Designing an antibody against ribosomal protein uS10c

The target is uS10c, a protein of the small ribosomal subunit. The site spans a helix running through positions 78 to 86, a strand from 93 to 99, the neighbouring loops and the N-terminus. The binder is an antibody Fv with a heavy chain (HC) and a light chain (LC). All structures and outcomes here are computed predictions, not measurements.

Target sequence: MKIRLQIKAYDYRLMNQVCDKICSIVTLTNANLKGPVPLPTRRKIYCVLRSPHVNKDAREHFEIKTYKRLIDIQNSSLQTIDSLKQLNLPAGIDLCVNFI

Starting design: VH: EVQLVESGPALVKPTQTLTLTCSFSGFSVSTSGVSISWIRQPPGKALEWLALIDLGERFRYITYSSSLKTRLTISKDTSKSQVVLTMTNMDPVDTATYYCARGDGRITLSQGPLDLWGRGTLVTVSS VL: QPVLTQPPSASGTPGQRVTISCSGSSSNIGKNGVSWYQQVPGTAPKLLIYGNNKRPSGVPDRFSGSKSATSASLAISGLQSEDEADYYCAARDESLLFSLVFGGGTKLTVL

Numbering is sequential along each chain. Binder residues are marked HC or LC, and unmarked residues are the target's. At the start, CDR-H2 pairs with the target's strand, CDR-H1 and CDR-H3 meet the helix, and CDR-L3 covers Met1, Leu78 and Phe99. Each variant is compared with the parent, the best design so far.

How is predicted binding affected by HC Phe59→Leu, LC Arg92→Tyr and LC Leu97→Gln?

Result: Positively, and this variant becomes the parent. HC Leu59 keeps Lys85 and Leu95 but gives up Leu84 and Val97. LC Tyr92 packs against Leu78 as the arginine did, perhaps a better match for a nonpolar partner. LC Gln97 reaches Phe99 as well as Met1, and HC Ser32 now meets Gln86. No single mutation can be credited.

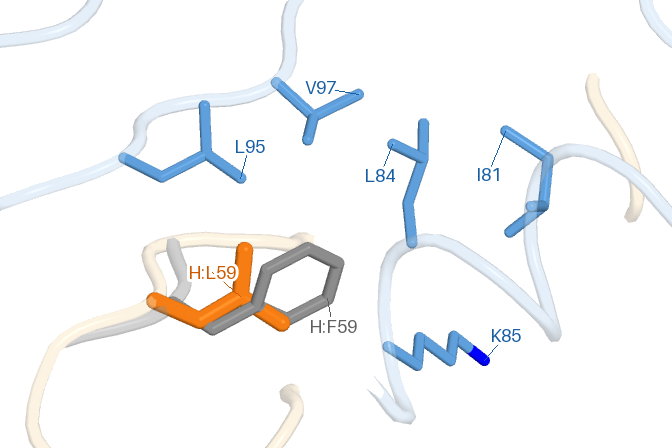
HC Phe59→Leu near Leu84, Lys85, Leu95 and Val97, with the old side chain gray, the new one orange and target residues blue. The close-ups each come from a single predicted structure, whose polar contacts are dashed; the text follows the consensus of the predictions, so the two can differ.

Is predicted binding lower or higher after HC Arg58→Lys, HC Leu109→Asn and LC Tyr92→Thr?

Result: Neither; it is essentially the same, and the parent stays. HC Lys58 retains Leu89, Pro90 and the backbone pairing with Leu95, but loses Ala91, Ile93 and the hydrogen bond to Pro90. HC Asn109 remains marginal, and LC Thr92 still meets Leu78. HC Ser110 loses its bond to Asp82, while new packing on Lys85 and Leu78 may compensate.

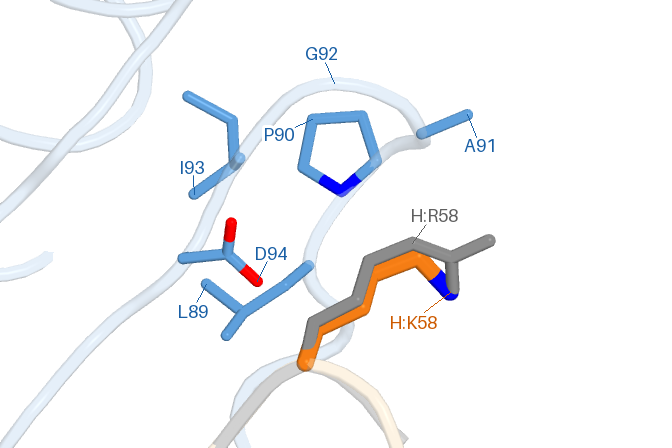
HC Arg58→Lys beside the target segment from Leu89 to Asp94.

Are HC Arg58→Leu, HC Ser110→Gln and LC Phe98→Trp together neutral for predicted binding?

Result: No, they are strongly detrimental, and the complex cannot be modelled with confidence. In the parent, HC Arg58 lies along the Pro90 loop, HC Ser110 bonds to Asp82, and LC Phe98 sits among Met1, Ser77, Leu78, Ile81 and Phe99. Tryptophan may be too large there, though any of the mutations could be responsible.

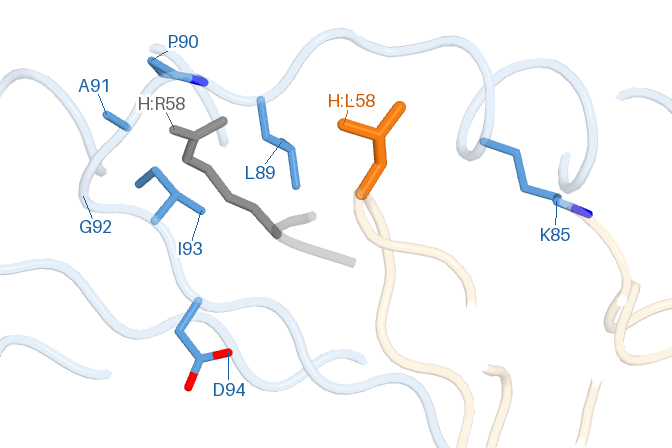
HC Arg58→Leu near Lys85, Leu89, Pro90 and Ile93.

What is the net predicted effect of giving the parent HC Leu59→Ile, LC Ser95→Leu and LC Gln97→Leu?

Result: A large loss in binding. HC Ile59 still touches Lys85 and Leu95, and LC position 95 makes no stable contact before or after. LC Leu97 keeps Met1 but drops Phe99, while HC Ser32 trades Gln86 for a hydrogen bond to the Lys85 backbone. These modest shifts do not explain so large a loss.

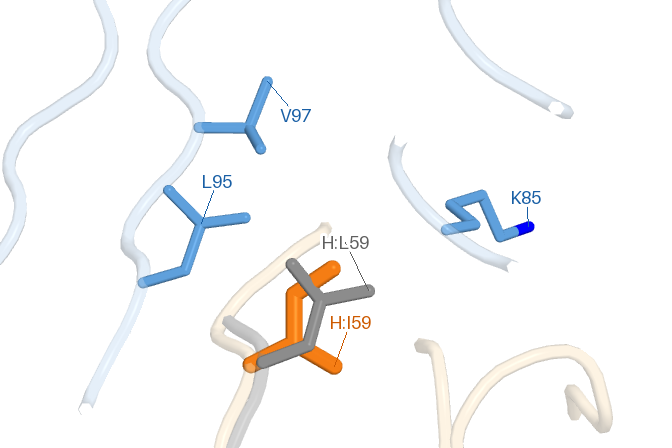
HC Leu59→Ile beside Lys85, Leu95 and Val97.

If only predicted improvements are worth making, does HC Tyr61→Arg with LC Tyr92→Ser and LC Ser95→Leu qualify?

Result: It doesn't; predicted binding falls sharply, and no reliable binding mode emerges. HC Tyr61, in CDR-H2, had rested against Ile81, Lys85, Val97 and Phe99. Arginine would bring a positive charge to this mostly nonpolar patch, a plausible cause. LC Ser92 also offers Leu78 less surface, while LC position 95 had no lasting contact to lose.

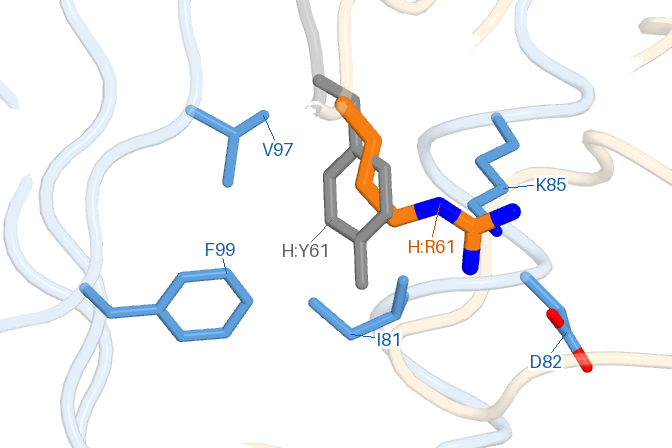
HC Tyr61→Arg, overlaid on the parent's pose, near Ile81, Lys85, Val97 and Phe99.

How would you rate HC Ser32→Leu, HC Leu59→Met and LC Ser95→Tyr for predicted binding?

Result: Harmful, most likely. HC Met59 adds Leu84 to its Lys85 and Leu95 contacts, but HC Leu32 gives up Gln86 and only grazes Lys85. LC Tyr95 merely brushes Met1. The added bulk apparently buys little useful packing.

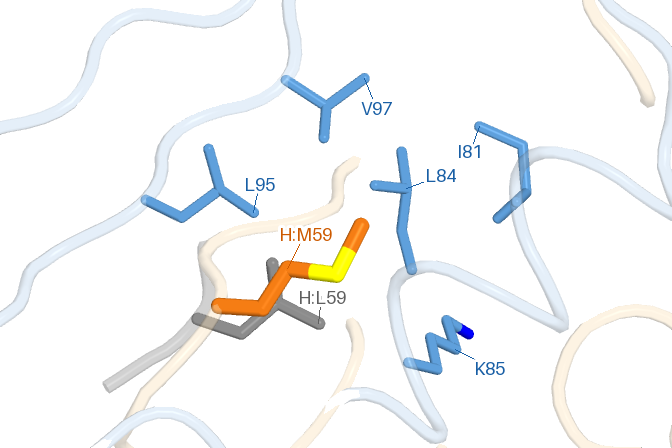
HC Leu59→Met among Ile81, Leu84, Lys85, Leu95 and Val97.

What happens to predicted binding with HC Asp54→Gly, HC Ser110→Pro and HC Gln111→Tyr?

Result: It suffers badly, and the antibody's placement becomes uncertain. HC Ser110 and HC Gln111 both made backbone hydrogen bonds to Asp82. Proline has no amide hydrogen to donate and may distort CDR-H3. HC Gly54 also removes a negative charge near Lys85, although that contact was faint in this parent.

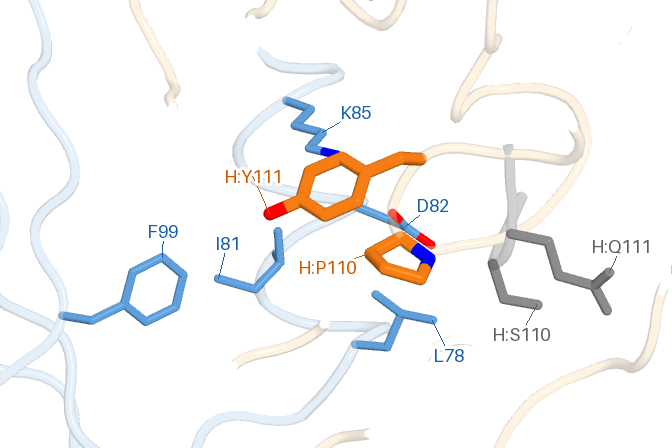
HC Ser110→Pro and HC Gln111→Tyr, overlaid on the parent's pose, near Leu78, Asp82 and Lys85.

Is binding expected to be lower or higher after HC Leu52→Trp, HC Leu59→Phe and HC Tyr61→Lys?

Result: Much lower, with no dependable model of the complex. The starting design accommodated HC Phe59, so suspicion falls on the others. HC Trp52 adds bulk where leucine just reached Lys85, and HC Lys61 replaces the ring against Ile81, Val97 and Phe99 with a charged chain.

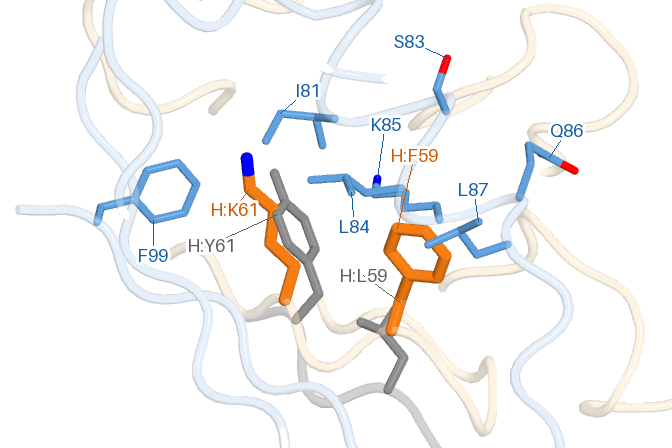
HC Leu59→Phe and HC Tyr61→Lys, overlaid on the parent's pose, near Ile81, Leu84, Lys85 and Phe99.

Is the combination of HC Arg58→Trp, HC Leu109→Asn and LC Glu94→Tyr predicted to be neutral?

Result: No, it is very detrimental. HC Trp58 keeps the Leu95 backbone pairing but shifts toward Lys85 and Leu87, leaving Pro90, Ala91 and Ile93. LC Tyr94 loses the glutamate's hydrogen bond to the Leu78 backbone and hardly reaches Met1. These seem likelier causes than HC Asn109, which stays marginal at Asp82 and appeared in the neutral variant.

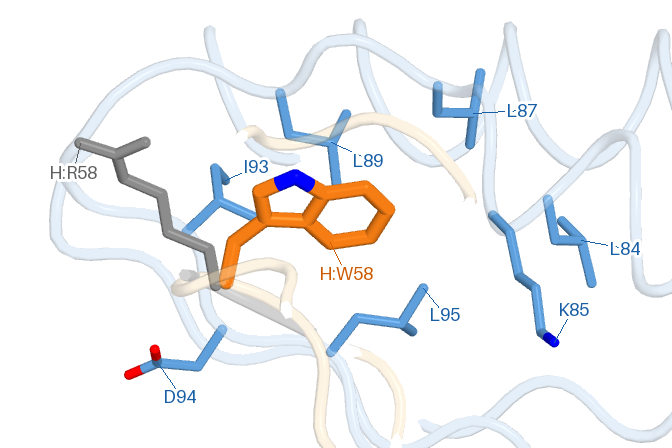
HC Arg58→Trp near Lys85, Leu87, Leu89 and Leu95.

What net effect on binding is predicted for HC Asp54→Pro, HC Arg60→Leu and HC Tyr61→Met?

Result: A large loss, with the docking left unresolved. All three lie in CDR-H2. HC Pro54 may bend the loop that lets the HC Arg60 backbone pair with Leu95 and Val97. HC Met61 stays nonpolar but lacks the flat ring that covered Ile81, Val97 and Phe99.

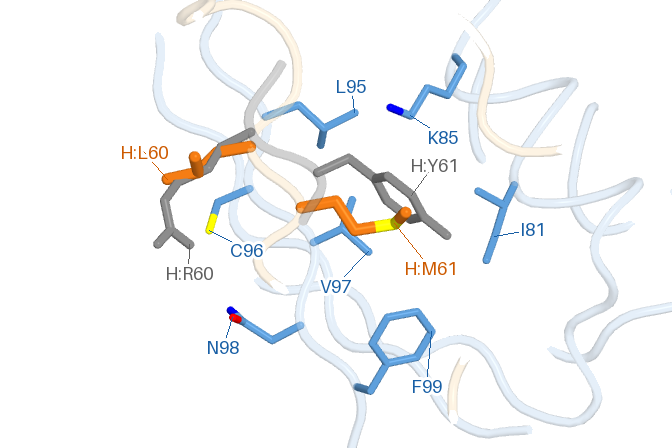
HC Tyr61→Met and HC Arg60→Leu beside Ile81, Cys96, Val97 and Phe99.

On a budget reserved for predicted gains, does HC Leu59→Gln with HC Tyr61→Arg and HC Gln111→Arg qualify?

Result: It doesn't; expected binding drops steeply, and no trustworthy arrangement is found. HC positions 59 and 61 had packed on Leu95, Val97 and Phe99, which probably suit polar or charged replacements poorly. HC Arg111 also alters a residue whose backbone bonded to Asp82.

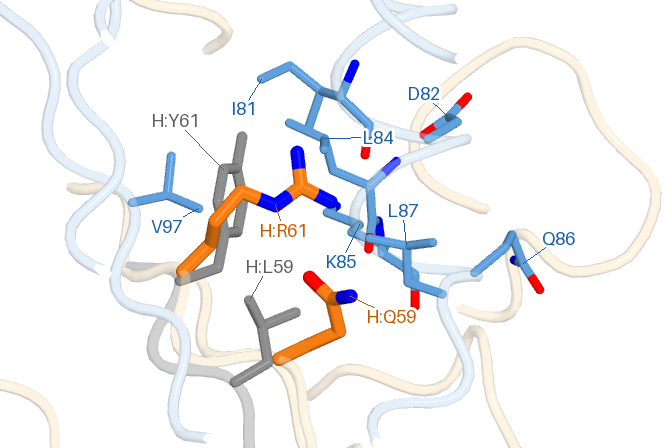
HC Tyr61→Arg and HC Leu59→Gln, overlaid on the parent's pose, near Ile81, Leu84, Lys85 and Val97.

How do HC Ser32→Gly, HC Gly103→Gln and LC Leu100→Gly rate for predicted binding?

Result: Beneficial, most likely, and this variant becomes the parent. HC Gly32 trades packing on Gln86 for light contact with Lys85 and Gln86, and the other two positions make no stable target contact before or after. Nearby, HC Ser35 gains a hydrogen bond to Lys85. The benefit may be indirect, through loops settling differently, and cannot be assigned to one mutation.

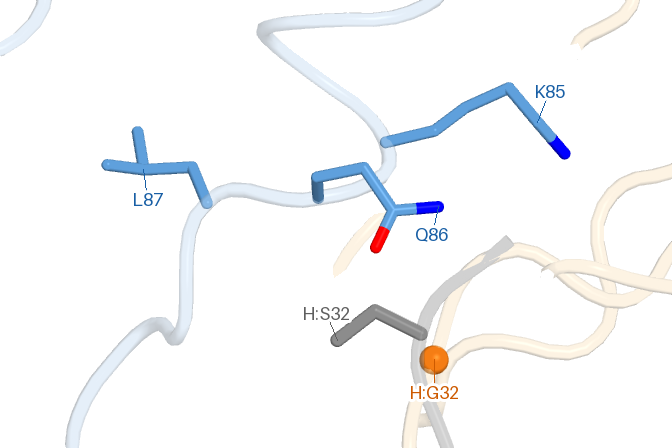
HC Ser32→Gly beside Lys85, Gln86 and Leu87.

How is predicted binding affected by HC Arg60→Ile, HC Thr108→Lys and HC Ser110→Asp?

Result: Negatively. HC Ile60 preserves the backbone pairing and the Cys96 contact, so the trouble probably lies in CDR-H3. HC Lys108 loses the threonine's hydrogen bond to Asp82. HC Asp110 loses the serine's bonds to Asp82, which it may repel, and its packing on Leu78. Lys85 also loses its bonds to HC Gly33, HC Ser35 and HC Asp54.

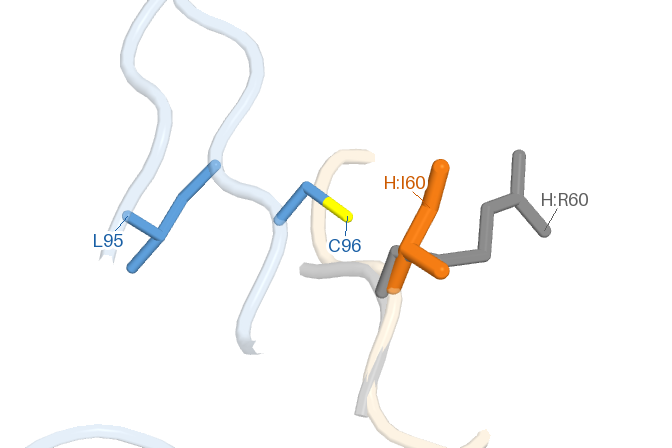
HC Arg60→Ile next to Leu95 and Cys96.

Is modelled binding lower or higher after HC Tyr61→Asn, HC Ser110→Asp and LC Phe98→Glu?

Result: Far lower, and the complex has no convincing structure. HC Tyr61 and LC Phe98 both covered Ile81 and Phe99, a surface that asparagine and glutamate are ill suited to bury. HC Asp110 again puts an acid at the position facing Asp82.

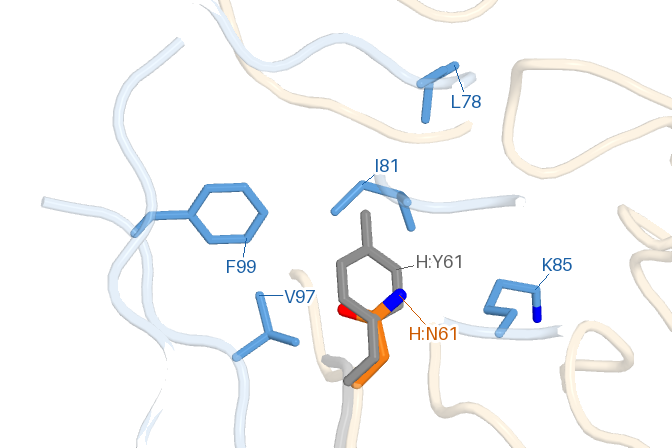
HC Tyr61→Asn, overlaid on the parent's pose, near Ile81, Val97 and Phe99.

Are HC Gly33→Glu, HC Ser110→Asn and LC Phe98→Ser neutral as far as predicted binding goes?

Result: No, they are highly detrimental, leaving the binding mode in doubt. LC Ser98 is probably too small to fill the space among Met1, Leu78, Ile81 and Phe99. HC Glu33 may crowd the spot where glycine's backbone bonded to Lys85, and HC Asn110 replaces the hydroxyl bonded to Asp82.

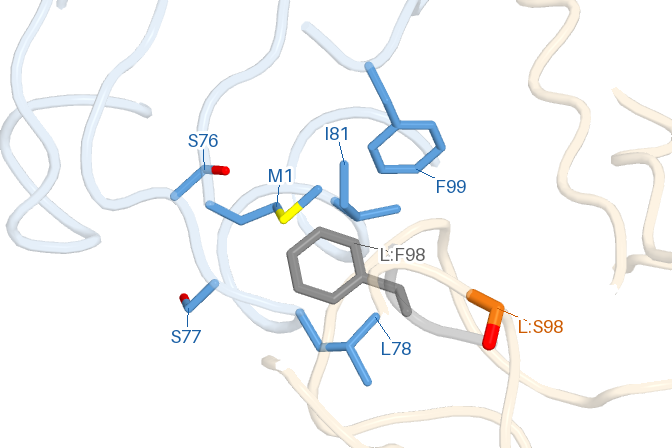
LC Phe98→Ser, overlaid on the parent's pose, near Met1, Leu78, Ile81 and Phe99.

What is the net predicted effect of HC Gly33→Ser, HC Ser35→Arg and HC Gly105→Tyr?

Result: A large loss in binding, with no well-defined complex. In the parent, HC Gly33 and HC Ser35 hydrogen-bond to Lys85, and the HC Gly105 backbone bonds to Gln86. Each replacement is larger and may crowd the helix, and arginine could also repel Lys85.

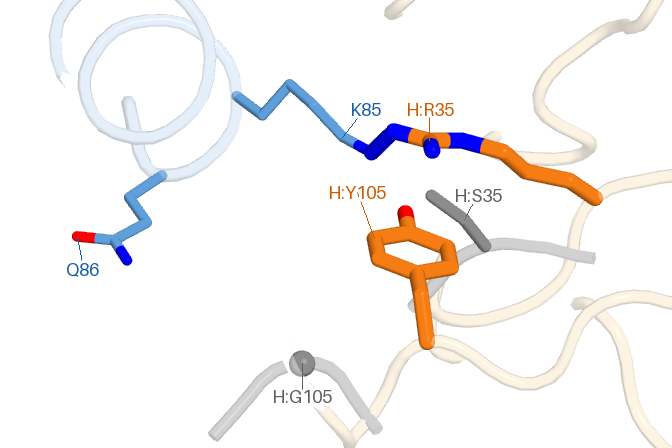
HC Ser35→Arg and HC Gly105→Tyr beside Lys85 and Gln86.

The best design overall carries HC Ser32→Gly, HC Phe59→Leu, HC Gly103→Gln, LC Arg92→Tyr, LC Leu97→Gln and LC Leu100→Gly. Its predicted binding is far better than the starting design's, and its interface is modelled with confidence.

Final design: VH: EVQLVESGPALVKPTQTLTLTCSFSGFSVSTGGVSISWIRQPPGKALEWLALIDLGERLRYITYSSSLKTRLTISKDTSKSQVVLTMTNMDPVDTATYYCARQDGRITLSQGPLDLWGRGTLVTVSS VL: QPVLTQPPSASGTPGQRVTISCSGSSSNIGKNGVSWYQQVPGTAPKLLIYGNNKRPSGVPDRFSGSKSATSASLAISGLQSEDEADYYCAAYDESLQFSGVFGGGTKLTVL

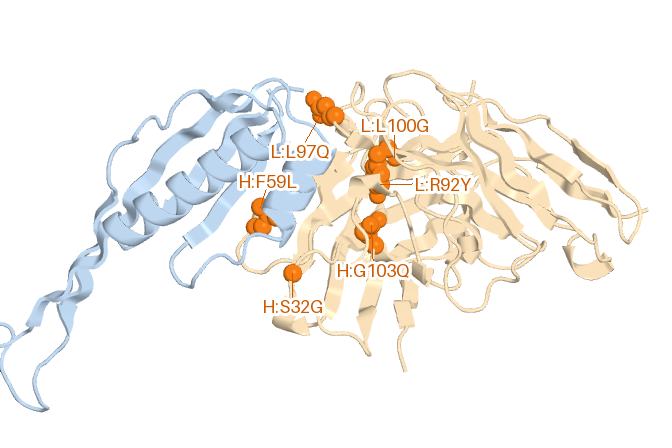
The whole final complex, with the target pale blue, the binder pale orange and side chains that differ from the start as orange spheres.

Because the mutations came in groups, lessons about single positions are inferences. The predictions favor aromatic rings at HC Tyr61 and LC Phe98 over the nonpolar patch around Ile81 and Phe99; every variant replacing either fared far worse. They also favor backbone pairing of HC positions 58 and 60 with Leu95 and Val97, a long basic side chain at HC 58 along the Pro90 loop, and leucine at HC 59.

On the helix, the predictions favor small residues and well-placed polar partners: HC Gly33, HC Ser35 and HC Asp54 for Lys85, HC Gly105 for Gln86, and the hydroxyls of HC Thr108 and HC Ser110 for Asp82. LC Glu94 bonds to the Leu78 backbone, while LC Tyr92 and LC Gln97 complete the packing around Leu78 and Met1. The changes they disfavor are charge on the nonpolar patch, like charges facing Asp82 or Lys85, proline in the contact loops, and added bulk against the helix or at LC position 95.